A protein surface that mixes charged side chains, polar amides and exposed hydrocarbon asks a binder to cover the oily spots without stranding the polar groups beside them. That was the problem posed to an antibody Fv by this site on Exoribonuclease II from an unclassified Synechococcus. All structures and binding effects here were computed, and experiments might disagree with them.

Target sequence: MREGLTIAREDQRHWQQVWFERHQSHQWPVDFLRWLRPQDRLGLVRLDELAMDVAAECPAGSLPGDALLLRVDQVDSQCDQLRLLALAR

Starting antibody: VH: EVQLVESGGGLVKPGGSLKLSCAASGFTFSSYSMSWVRQTPEKRLELVAHINPDGSYTYYPDTVKGRFTISRDNAKNTLYLQMSSLKSEDTAMYYCTRHLGGFRYIDYWGQGTTLTVSS VL: DIVMTQSHKFMSTSVGDRVSITCKASQDIVNLVAWYQQRPGQSPKLLIYSAFYRYTGVPDRFTGSGSGTDFTFTISSVQAEDLAVYYCQQDLTDNFTFGGGTKLEIK

The two are predicted to dock like this:
Amino acid sequence: MREGLTIAREDQRHWQQVWFERHQSHQWPVDFLRWLRPQDRLGLVRLDELAMDVAAECPAGSLPGDALLLRVDQVDSQCDQLRLLALAR
Amino acid sequence: EVQLVESGGGLVKPGGSLKLSCAASGFTFSSYSMSWVRQTPEKRLELVAHINPDGSYTYYPDTVKGRFTISRDNAKNTLYLQMSSLKSEDTAMYYCTRHLGGFRYIDYWGQGTTLTVSS
Amino acid sequence: DIVMTQSHKFMSTSVGDRVSITCKASQDIVNLVAWYQQRPGQSPKLLIYSAFYRYTGVPDRFTGSGSGTDFTFTISSVQAEDLAVYYCQQDLTDNFTFGGGTKLEIK
């Protein structure tokens, strides 16, 4: 039982990574929770669909409870980076 | 190709001053946050100073606040670190670093320039 | 300040083995962690950011996982060129901080 629980947690973390990599062109409704580092526009948003909170670049002036759209963005073709952007609806 | 080239390191006595420069090329310098990060002789990595793209926001850890000044000249694609009141614990390799977006992950590091503070 | 702790300063392994390096944050940092490789005589290079995403050009044998306070960096099949010091970094606060490094030695 304990071994199975440990494996399930490890699989969940791997699945989250695969999920974002496979759904790069999708947008998800999220709720803005709070600023983490406002000078960089880094905020915490709630993605209810996956039961998780994630850090993302958010619109200036976002307030708790604002509805945003989260998307995966890549900077350019030279830079295969996962960048999470939350956009105003 | 992104390049960051530091210069201005050397040997300085305690209490002295030195200015480091970092020449940037291969990217739109004015669009990126930048930092100076140092590596001590014990191989620890430490933030020294941070500056946002237009220079309107800077950050210094308490260990260097009041002694070091980060600045940038976006017309010359150059990052600077003015250091004063130097101490022996400032001895390190100093790296010019580039950040991406609203994150402070460092996707490019320069080759570094060495500062030695010794009597 | 957020303290990043890498509990093992050294790890010894063999080519082909799976190795995992851990990093613990002194407070919840969500998934805001990066992993760097520093080969002897070189500057650090970014391998993993946001806990699990590989930087461009990084081989898929390098993976990252974790959230909150406990983070793991894994090399699934160690190669001779993986001899390096590995650093974690938190990206939550203005004073972003690094772990003390873990030197991977190939026996």
């Amino acid at each position: 039982m304990r071994e199975g629980l440990t494996i399930a947690r490890e699989d969940q973390r791997h699945w989250q990574q695969v999920w974002f990599e496979r759904h790069q062109s999708h947008q998800w409704p999220v709720d803005f929770l709070r600023w983490l580092r406002p000078q960089d526009r880094l905020g915490l948003v709630r993605l209810d669909e996956l039961a998780m909170d994630v850090a993302a670049e958010c619109p200036a002036g976002s307030l708790p409870g604002d509805a945003l759209l989260l998307r995966v963005d890549q900077v350019d073709s030279q830079c295969d980076q996962l960048r999470l952007l939350a956009l105003a609806r | 190709e992104v390049q960051l080239v530091e210069s201005g390191g050397g040997l300085v006595k305690p209490g002295g001053s030195l200015k480091l420069s970092c020449a940037a090329s291969g990217f739109t310098f004015s669009s990126y946050s930048m930092s100076w990060v140092r590596q001590t002789p014990e191989k620890r990595l430490e933030l020294v100073a941070h500056i946002n793209p237009d220079g309107s926001y800077t950050y210094y850890p308490d260990t260097v606040k009041g002694r070091f000044t980060i600045s940038r000249d976006n017309a010359k694609n150059t990052l600077y670190l003015q250091m004063s009141s130097l101490k022996s614990e400032d001895t390190a390799m100093y790296y010019c670093t580039r950040h991406l977006g609203g994150f402070r992950y460092i996707d490019y590091w320069g080759q570094g320039t060495t500062l030695t503070v010794s009597s | 300040d957020i303290v990043m702790t890498q509990s093992h300063k050294f790890m010894s392994t063999s080519v082909g083995d799976r190795v995992s390096i851990t990093c613990k944050a002194s407070q919840d940092i969500v998934n805001l962690v990066a992993w760097y490789q520093q080969r002897p005589g070189q500057s650090p290079k970014l391998l993993i950011y946001s806990a699990f995403y590989r930087y461009t050009g990084v081989p898929d044998r390098f993976t990252g996982s974790g959230s909150g306070t406990d983070f793991t960096f894994t090399i699934s099949s160690v190669q001779a060129e993986d001899l390096a010091v590995y650093y974690c970094q938190q990206d939550l606060t203005d004073n972003f901080t690094f772990g003390g490094g873990t030197k991977l030695e190939i026996k």

H: and L: mark the antibody's heavy and light chains, and unprefixed residues belong to the target. Numbering is sequential along each chain.

Trial 1 introduced H:R104N, and predicted affinity decreased. A long, positive side chain in CDR-H3 became a short, neutral amide. Neither this variant nor the starting antibody could be placed reliably on the target, so contacts could not explain the loss. The arginine stayed.

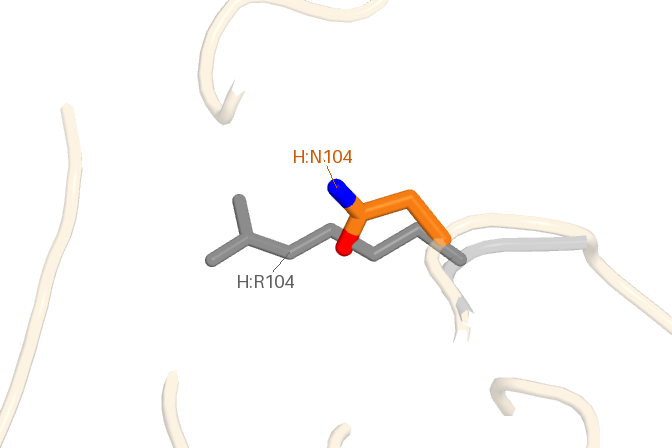
H:R104N, with the old binder laid onto the new pose, the old side chain gray and the new orange; target residues, blue in close-ups, are too distant to appear. Dashes in these pictures mark polar contacts in a single prediction; some don't hold up in repeat predictions, and the text doesn't count them.

Trial 2 made H:Y105F, and the modelled consequence for complex formation was a gain. Removing this CDR-H3 hydroxyl left a phenylalanine with no consistent target contact. With the earlier binding geometry uncertain, the cause remained unclear. The mutation was kept.

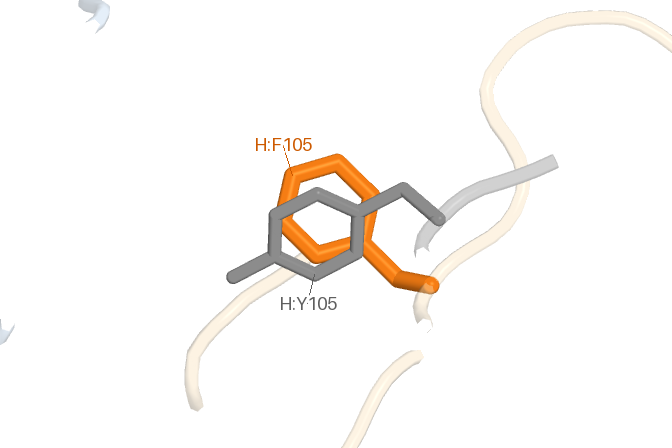
H:Y105F, with no target residue near enough to draw.

With H:D107Y in trial 3, the antibody was predicted to bind about as well as before. The CDR-H3 aspartate had grazed Q81, whereas the larger tyrosine rested against it. Elsewhere, L:L32 met L42 and L:D91 formed a salt bridge with R37. These added contacts brought no evident benefit, and the mutation was dropped.

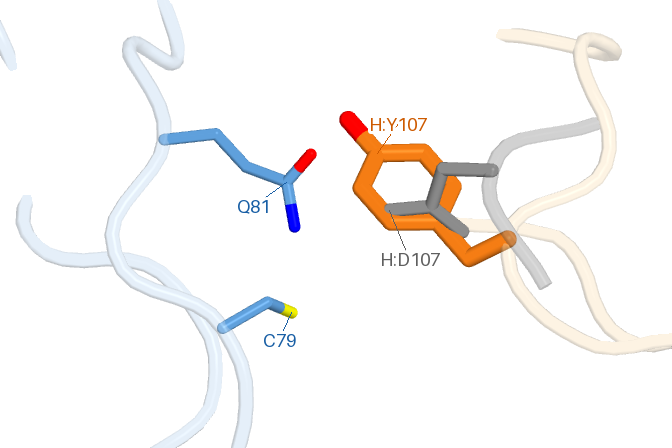
H:D107Y beside target C79 and Q81.

Relative to the best design so far, H:G102P in trial 4 seemed to favor complex formation in the model. Proline preserved the glycine's backbone hydrogen bond to R37 and added packing against L42 and E57. L:Y53 also gained contact with L82, and the salt bridge between L:D91 and R37 appeared. Proline restricts the backbone while supplying hydrocarbon, so it may have both steadied CDR-H3 and filled space. It was carried forward.

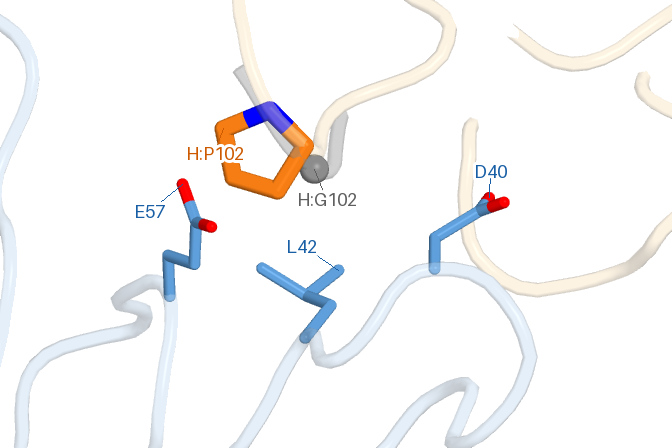
H:G102P with target D40, L42 and E57.

As a result of H:P102L+H:F103G+H:I106L in trial 5, predicted affinity fell sharply. H:P102 had engaged R37, L42 and E57, and H:F103 had lain against L42 and A55, while H:I106 had no lasting partner. The variant had no dependable binding geometry. Losing both rings may have loosened the loop and uncovered L42, but no single mutation could be blamed. All were discarded.

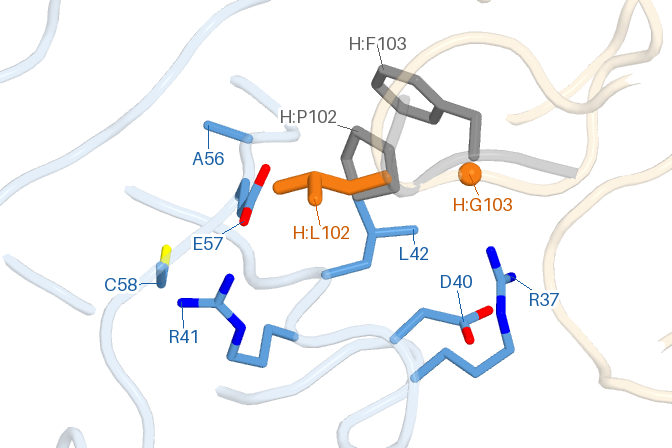
H:P102L+H:F103G laid onto the earlier pose, near target residues including R37, D40, L42 and E57.

Trial 6 combined L:Y53L+L:D91N+L:L92D, and the computed consequence was a large loss of binding. L:Y53 in CDR-L2 had covered Q17 and L82. In CDR-L3, L:D91 had paired with the charge of R37, L:L92 had leaned on L36, and both had hydrogen-bonded to R37 through their backbones. With an aromatic ring, a charge pair and a hydrophobic contact altered together, the model could no longer settle on a placement. The set was rejected.

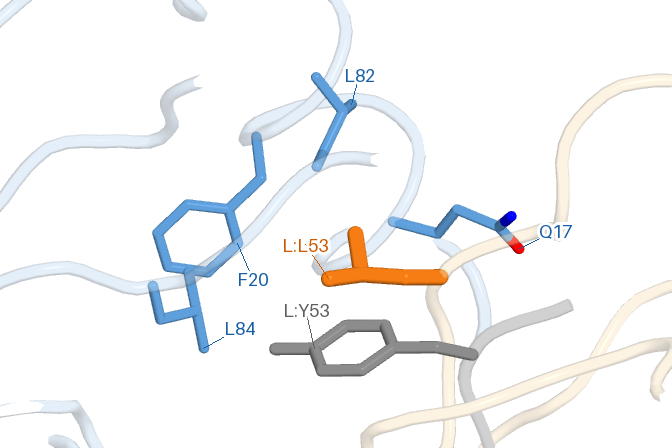
L:Y53L among target Q17, F20, L82 and L84.

With L:F52N+L:D91N in trial 7, the antibody was expected to bind far worse. L:F52 had rested against R13, and L:D91 had formed its salt bridge with R37. Arginines pair well with rings and carboxylates, and asparagine offers neither. The new placement was uncertain, the two effects could not be separated, and neither mutation was kept.

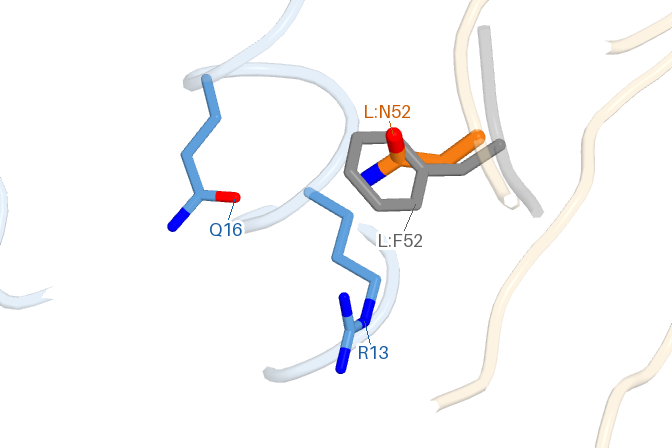
L:F52N near target R13 and Q16.

Against the best design so far, L:D91S in trial 8 strongly disfavored the modelled complex. Serine retained the backbone hydrogen bond to R37 but lost the salt bridge. The antibody shifted, bringing H:F103 against A56 and L:Y53 against F20. This single change suggested that the carboxylate helped position this design, and the aspartate was retained.

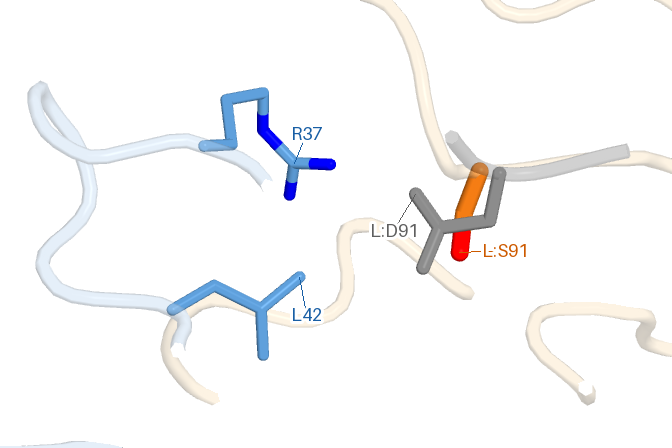
L:D91S with target R37 and L42.

Trial 9 introduced L:D91Q, and predicted affinity dropped steeply. Glutamine can form hydrogen bonds, but it is longer than aspartate and has no charge to offer R37. No trustworthy placement emerged, and the mutation was discarded. Together with the serine result, this pointed to a need for negative charge here at this stage.

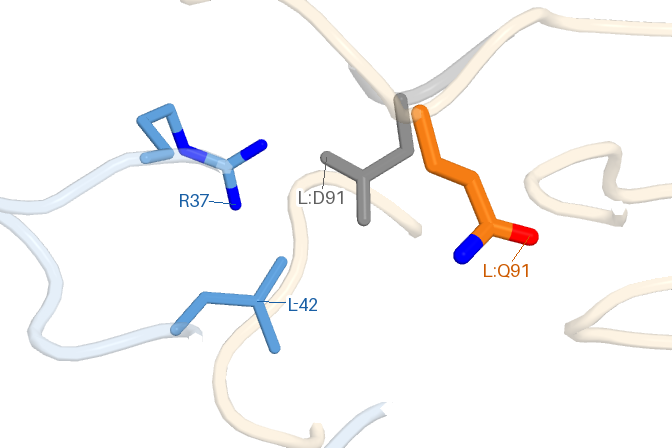
L:D91Q laid onto the earlier pose, beside target R37 and L42.

Trial 11's numbering follows one further single change: trial 10 made H:G101I, with a large predicted loss in complex formation. Glycine had only brushed R83, yet the isoleucine variant could not be docked convincingly. A branched side chain may have lacked room, or the loop may have needed a bend that glycine adopts easily. Glycine stayed.

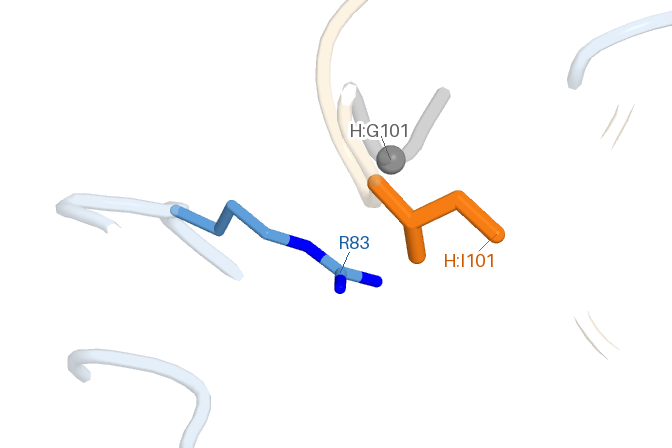
H:G101I laid onto the earlier pose, next to target R83.

With H:L100P+H:F103Y+L:T93G in trial 11, the antibody was predicted to bind better. H:Y103 kept the ring's contacts with L42 and A55, added R83, and hydrogen-bonded to the backbones of A55 and L84. H:P100 exchanged leucine's packing against Q81 for glancing contacts with C79, Q81 and R83, while L:G93, like the threonine, only skimmed R37. Elsewhere, H:Y32 met D76, H:P102 met D40, and H:R98 bonded to the Q78 backbone, although L:D91 lost its salt bridge. The new hydroxyl offered an attractive explanation, but it was never tested alone. All three mutations were carried forward.

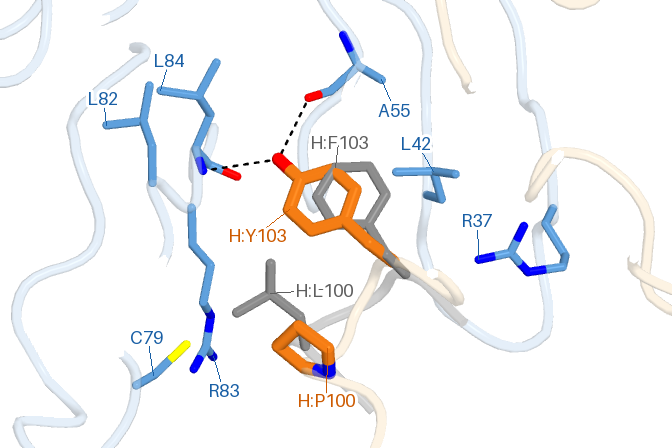
H:L100P+H:F103Y with target residues including L42, A55, C79, R83 and L84.

Relative to that new best design, L:Y53F in trial 12 seemed to disfavor the computed complex. Tyrosine had hydrogen-bonded to Q16 and lain against Q16, Q17 and L82, whereas phenylalanine contacted F20 and L82. The hydroxyl probably suited the polar rim of this hydrophobic patch, and tyrosine was retained.

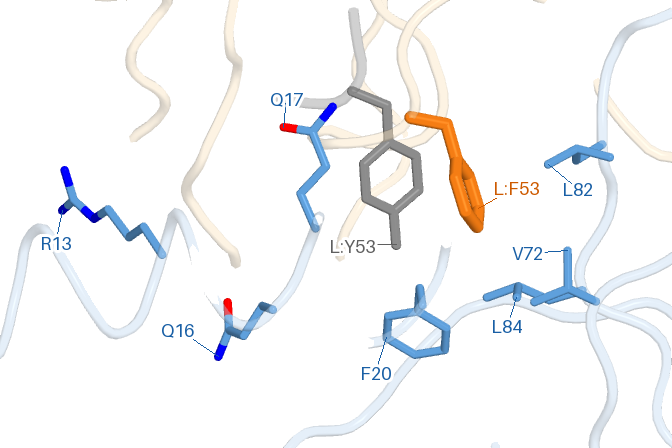
L:Y53F among target residues including Q16, Q17, F20 and L82.

As a result of L:Y53F+L:D91N in trial 13, predicted affinity decreased. L:F53 held Q17 and L82 but lost Q16, and L:N91 preserved the backbone bond to R37. L:Y55 gained contact with D80, while H:P102 lost D40. The pair was rejected, though the penalty was milder than in earlier trials replacing L:D91, perhaps because its salt bridge was already gone.

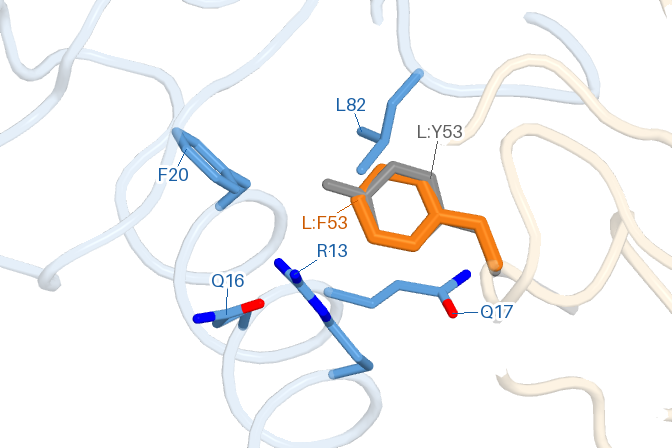
L:Y53F with target R13, Q16, Q17, F20 and L82.

Trial 14 paired L:N31E+L:Y55A, and the modelled consequence was a gain in binding. L:N31 in CDR-L1 had lacked a stable partner, whereas glutamate reached R13 to form a salt bridge. L:A55 gave up most of the tyrosine's contact with Q81. That glutamine also lost H:D107 but gained a hydrogen bond with the L:T56 backbone. Meanwhile H:P100 settled against C79, and H:Y32 lost its packing with D76. The charge pair, the rearrangement or both may have helped, and both mutations were kept.

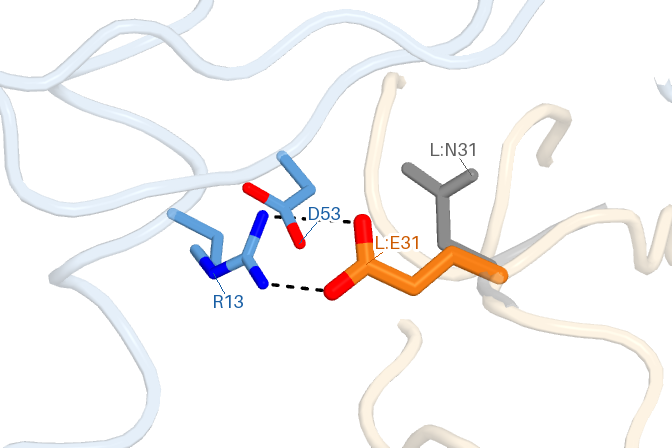
L:N31E near target R13 and D53.

With H:Y103R in trial 15, the antibody was expected to bind much more weakly. Arginine still lay against L42 but lost the packing with A55 and R83 and the bonds to the target backbone. A flexible cation was probably a poor substitute for a flat ring, especially near positive R83. H:Y32 regained its packing with D76, but the mutation was rejected.

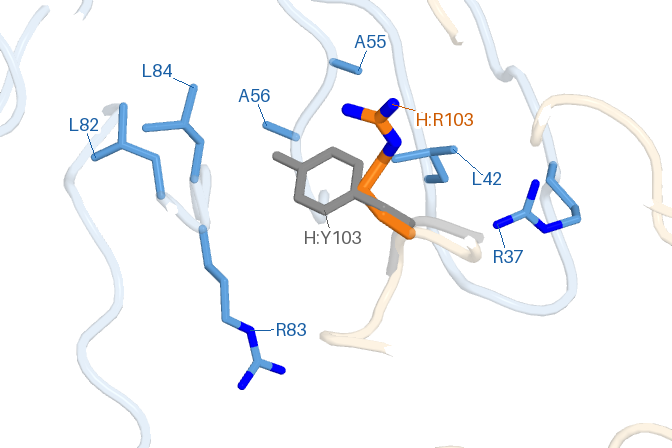
H:Y103R among target residues including L42, A55, R83 and L84.

Compared with the best design so far, L:Y49E in trial 16 appeared to disfavor the predicted complex. This framework tyrosine had covered Q81 and L82 and bonded to the L82 backbone, while glutamate scarcely reached L82. H:P100 lost its packing with C79, and L:T56 lost D80 and Q81, although H:Y32 gained packing with D76 and H:D107 with Q81. The ring probably supported the surrounding contacts, and it was retained.

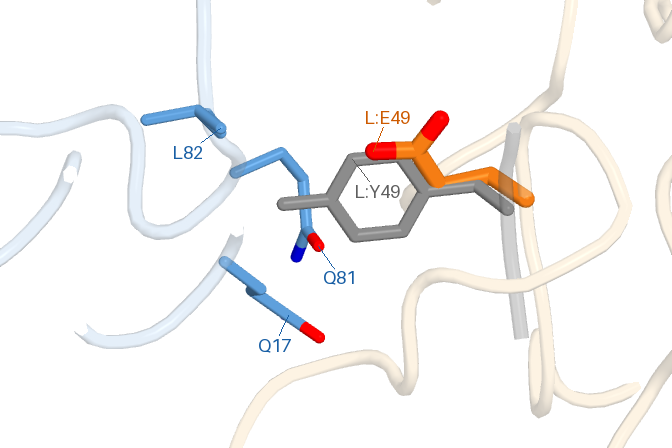
L:Y49E beside target Q17, Q81 and L82.

The best design overall came from trial 14 and carried H:L100P+H:G102P+H:F103Y+H:Y105F+L:N31E+L:Y55A+L:T93G. It was predicted to bind far better than the start, with a confidently modelled interface.

Final antibody: VH: EVQLVESGGGLVKPGGSLKLSCAASGFTFSSYSMSWVRQTPEKRLELVAHINPDGSYTYYPDTVKGRFTISRDNAKNTLYLQMSSLKSEDTAMYYCTRHPGPYRFIDYWGQGTTLTVSS VL: DIVMTQSHKFMSTSVGDRVSITCKASQDIVELVAWYQQRPGQSPKLLIYSAFYRATGVPDRFTGSGSGTDFTFTISSVQAEDLAVYYCQQDLGDNFTFGGGTKLEIK

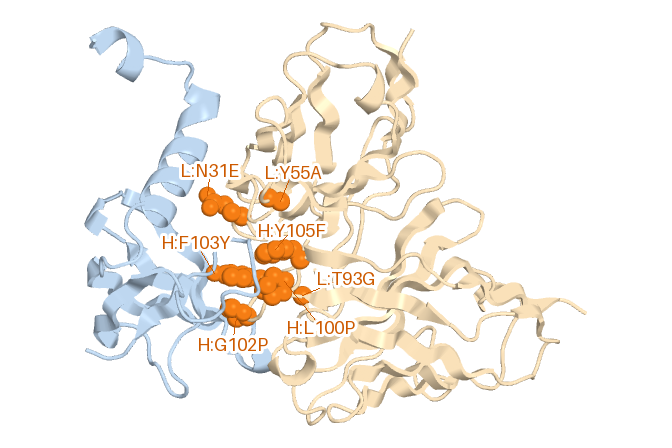
The final complex, with the target pale blue, the antibody pale orange and side chains that differ from the start as orange spheres.

The predictions favored a CDR-H3 with glycine at H:101, proline at H:102 against L42 and E57, and tyrosine at H:103, whose ring covered L42 and A55 while it bonded to the target backbone. Alongside them, H:P100 contacted C79 and R83, H:R104 paired with D40, and H:F105 rested against Q81.

On the light chain, they favored tyrosines at L:49 and L:53 around L82 and the nearby glutamines. An acid at L:31 and a ring at L:52 facing R13, and leucine at L:92 against L36, also fitted, though these were tested only in combinations. Aspartate remained the safest choice at L:91 near R37, even though only its backbone bond persisted. The changes to avoid, on these predictions, were bulk at H:101, a charged replacement for the ring at H:103 or L:49, and removal of the L:Y53 hydroxyl.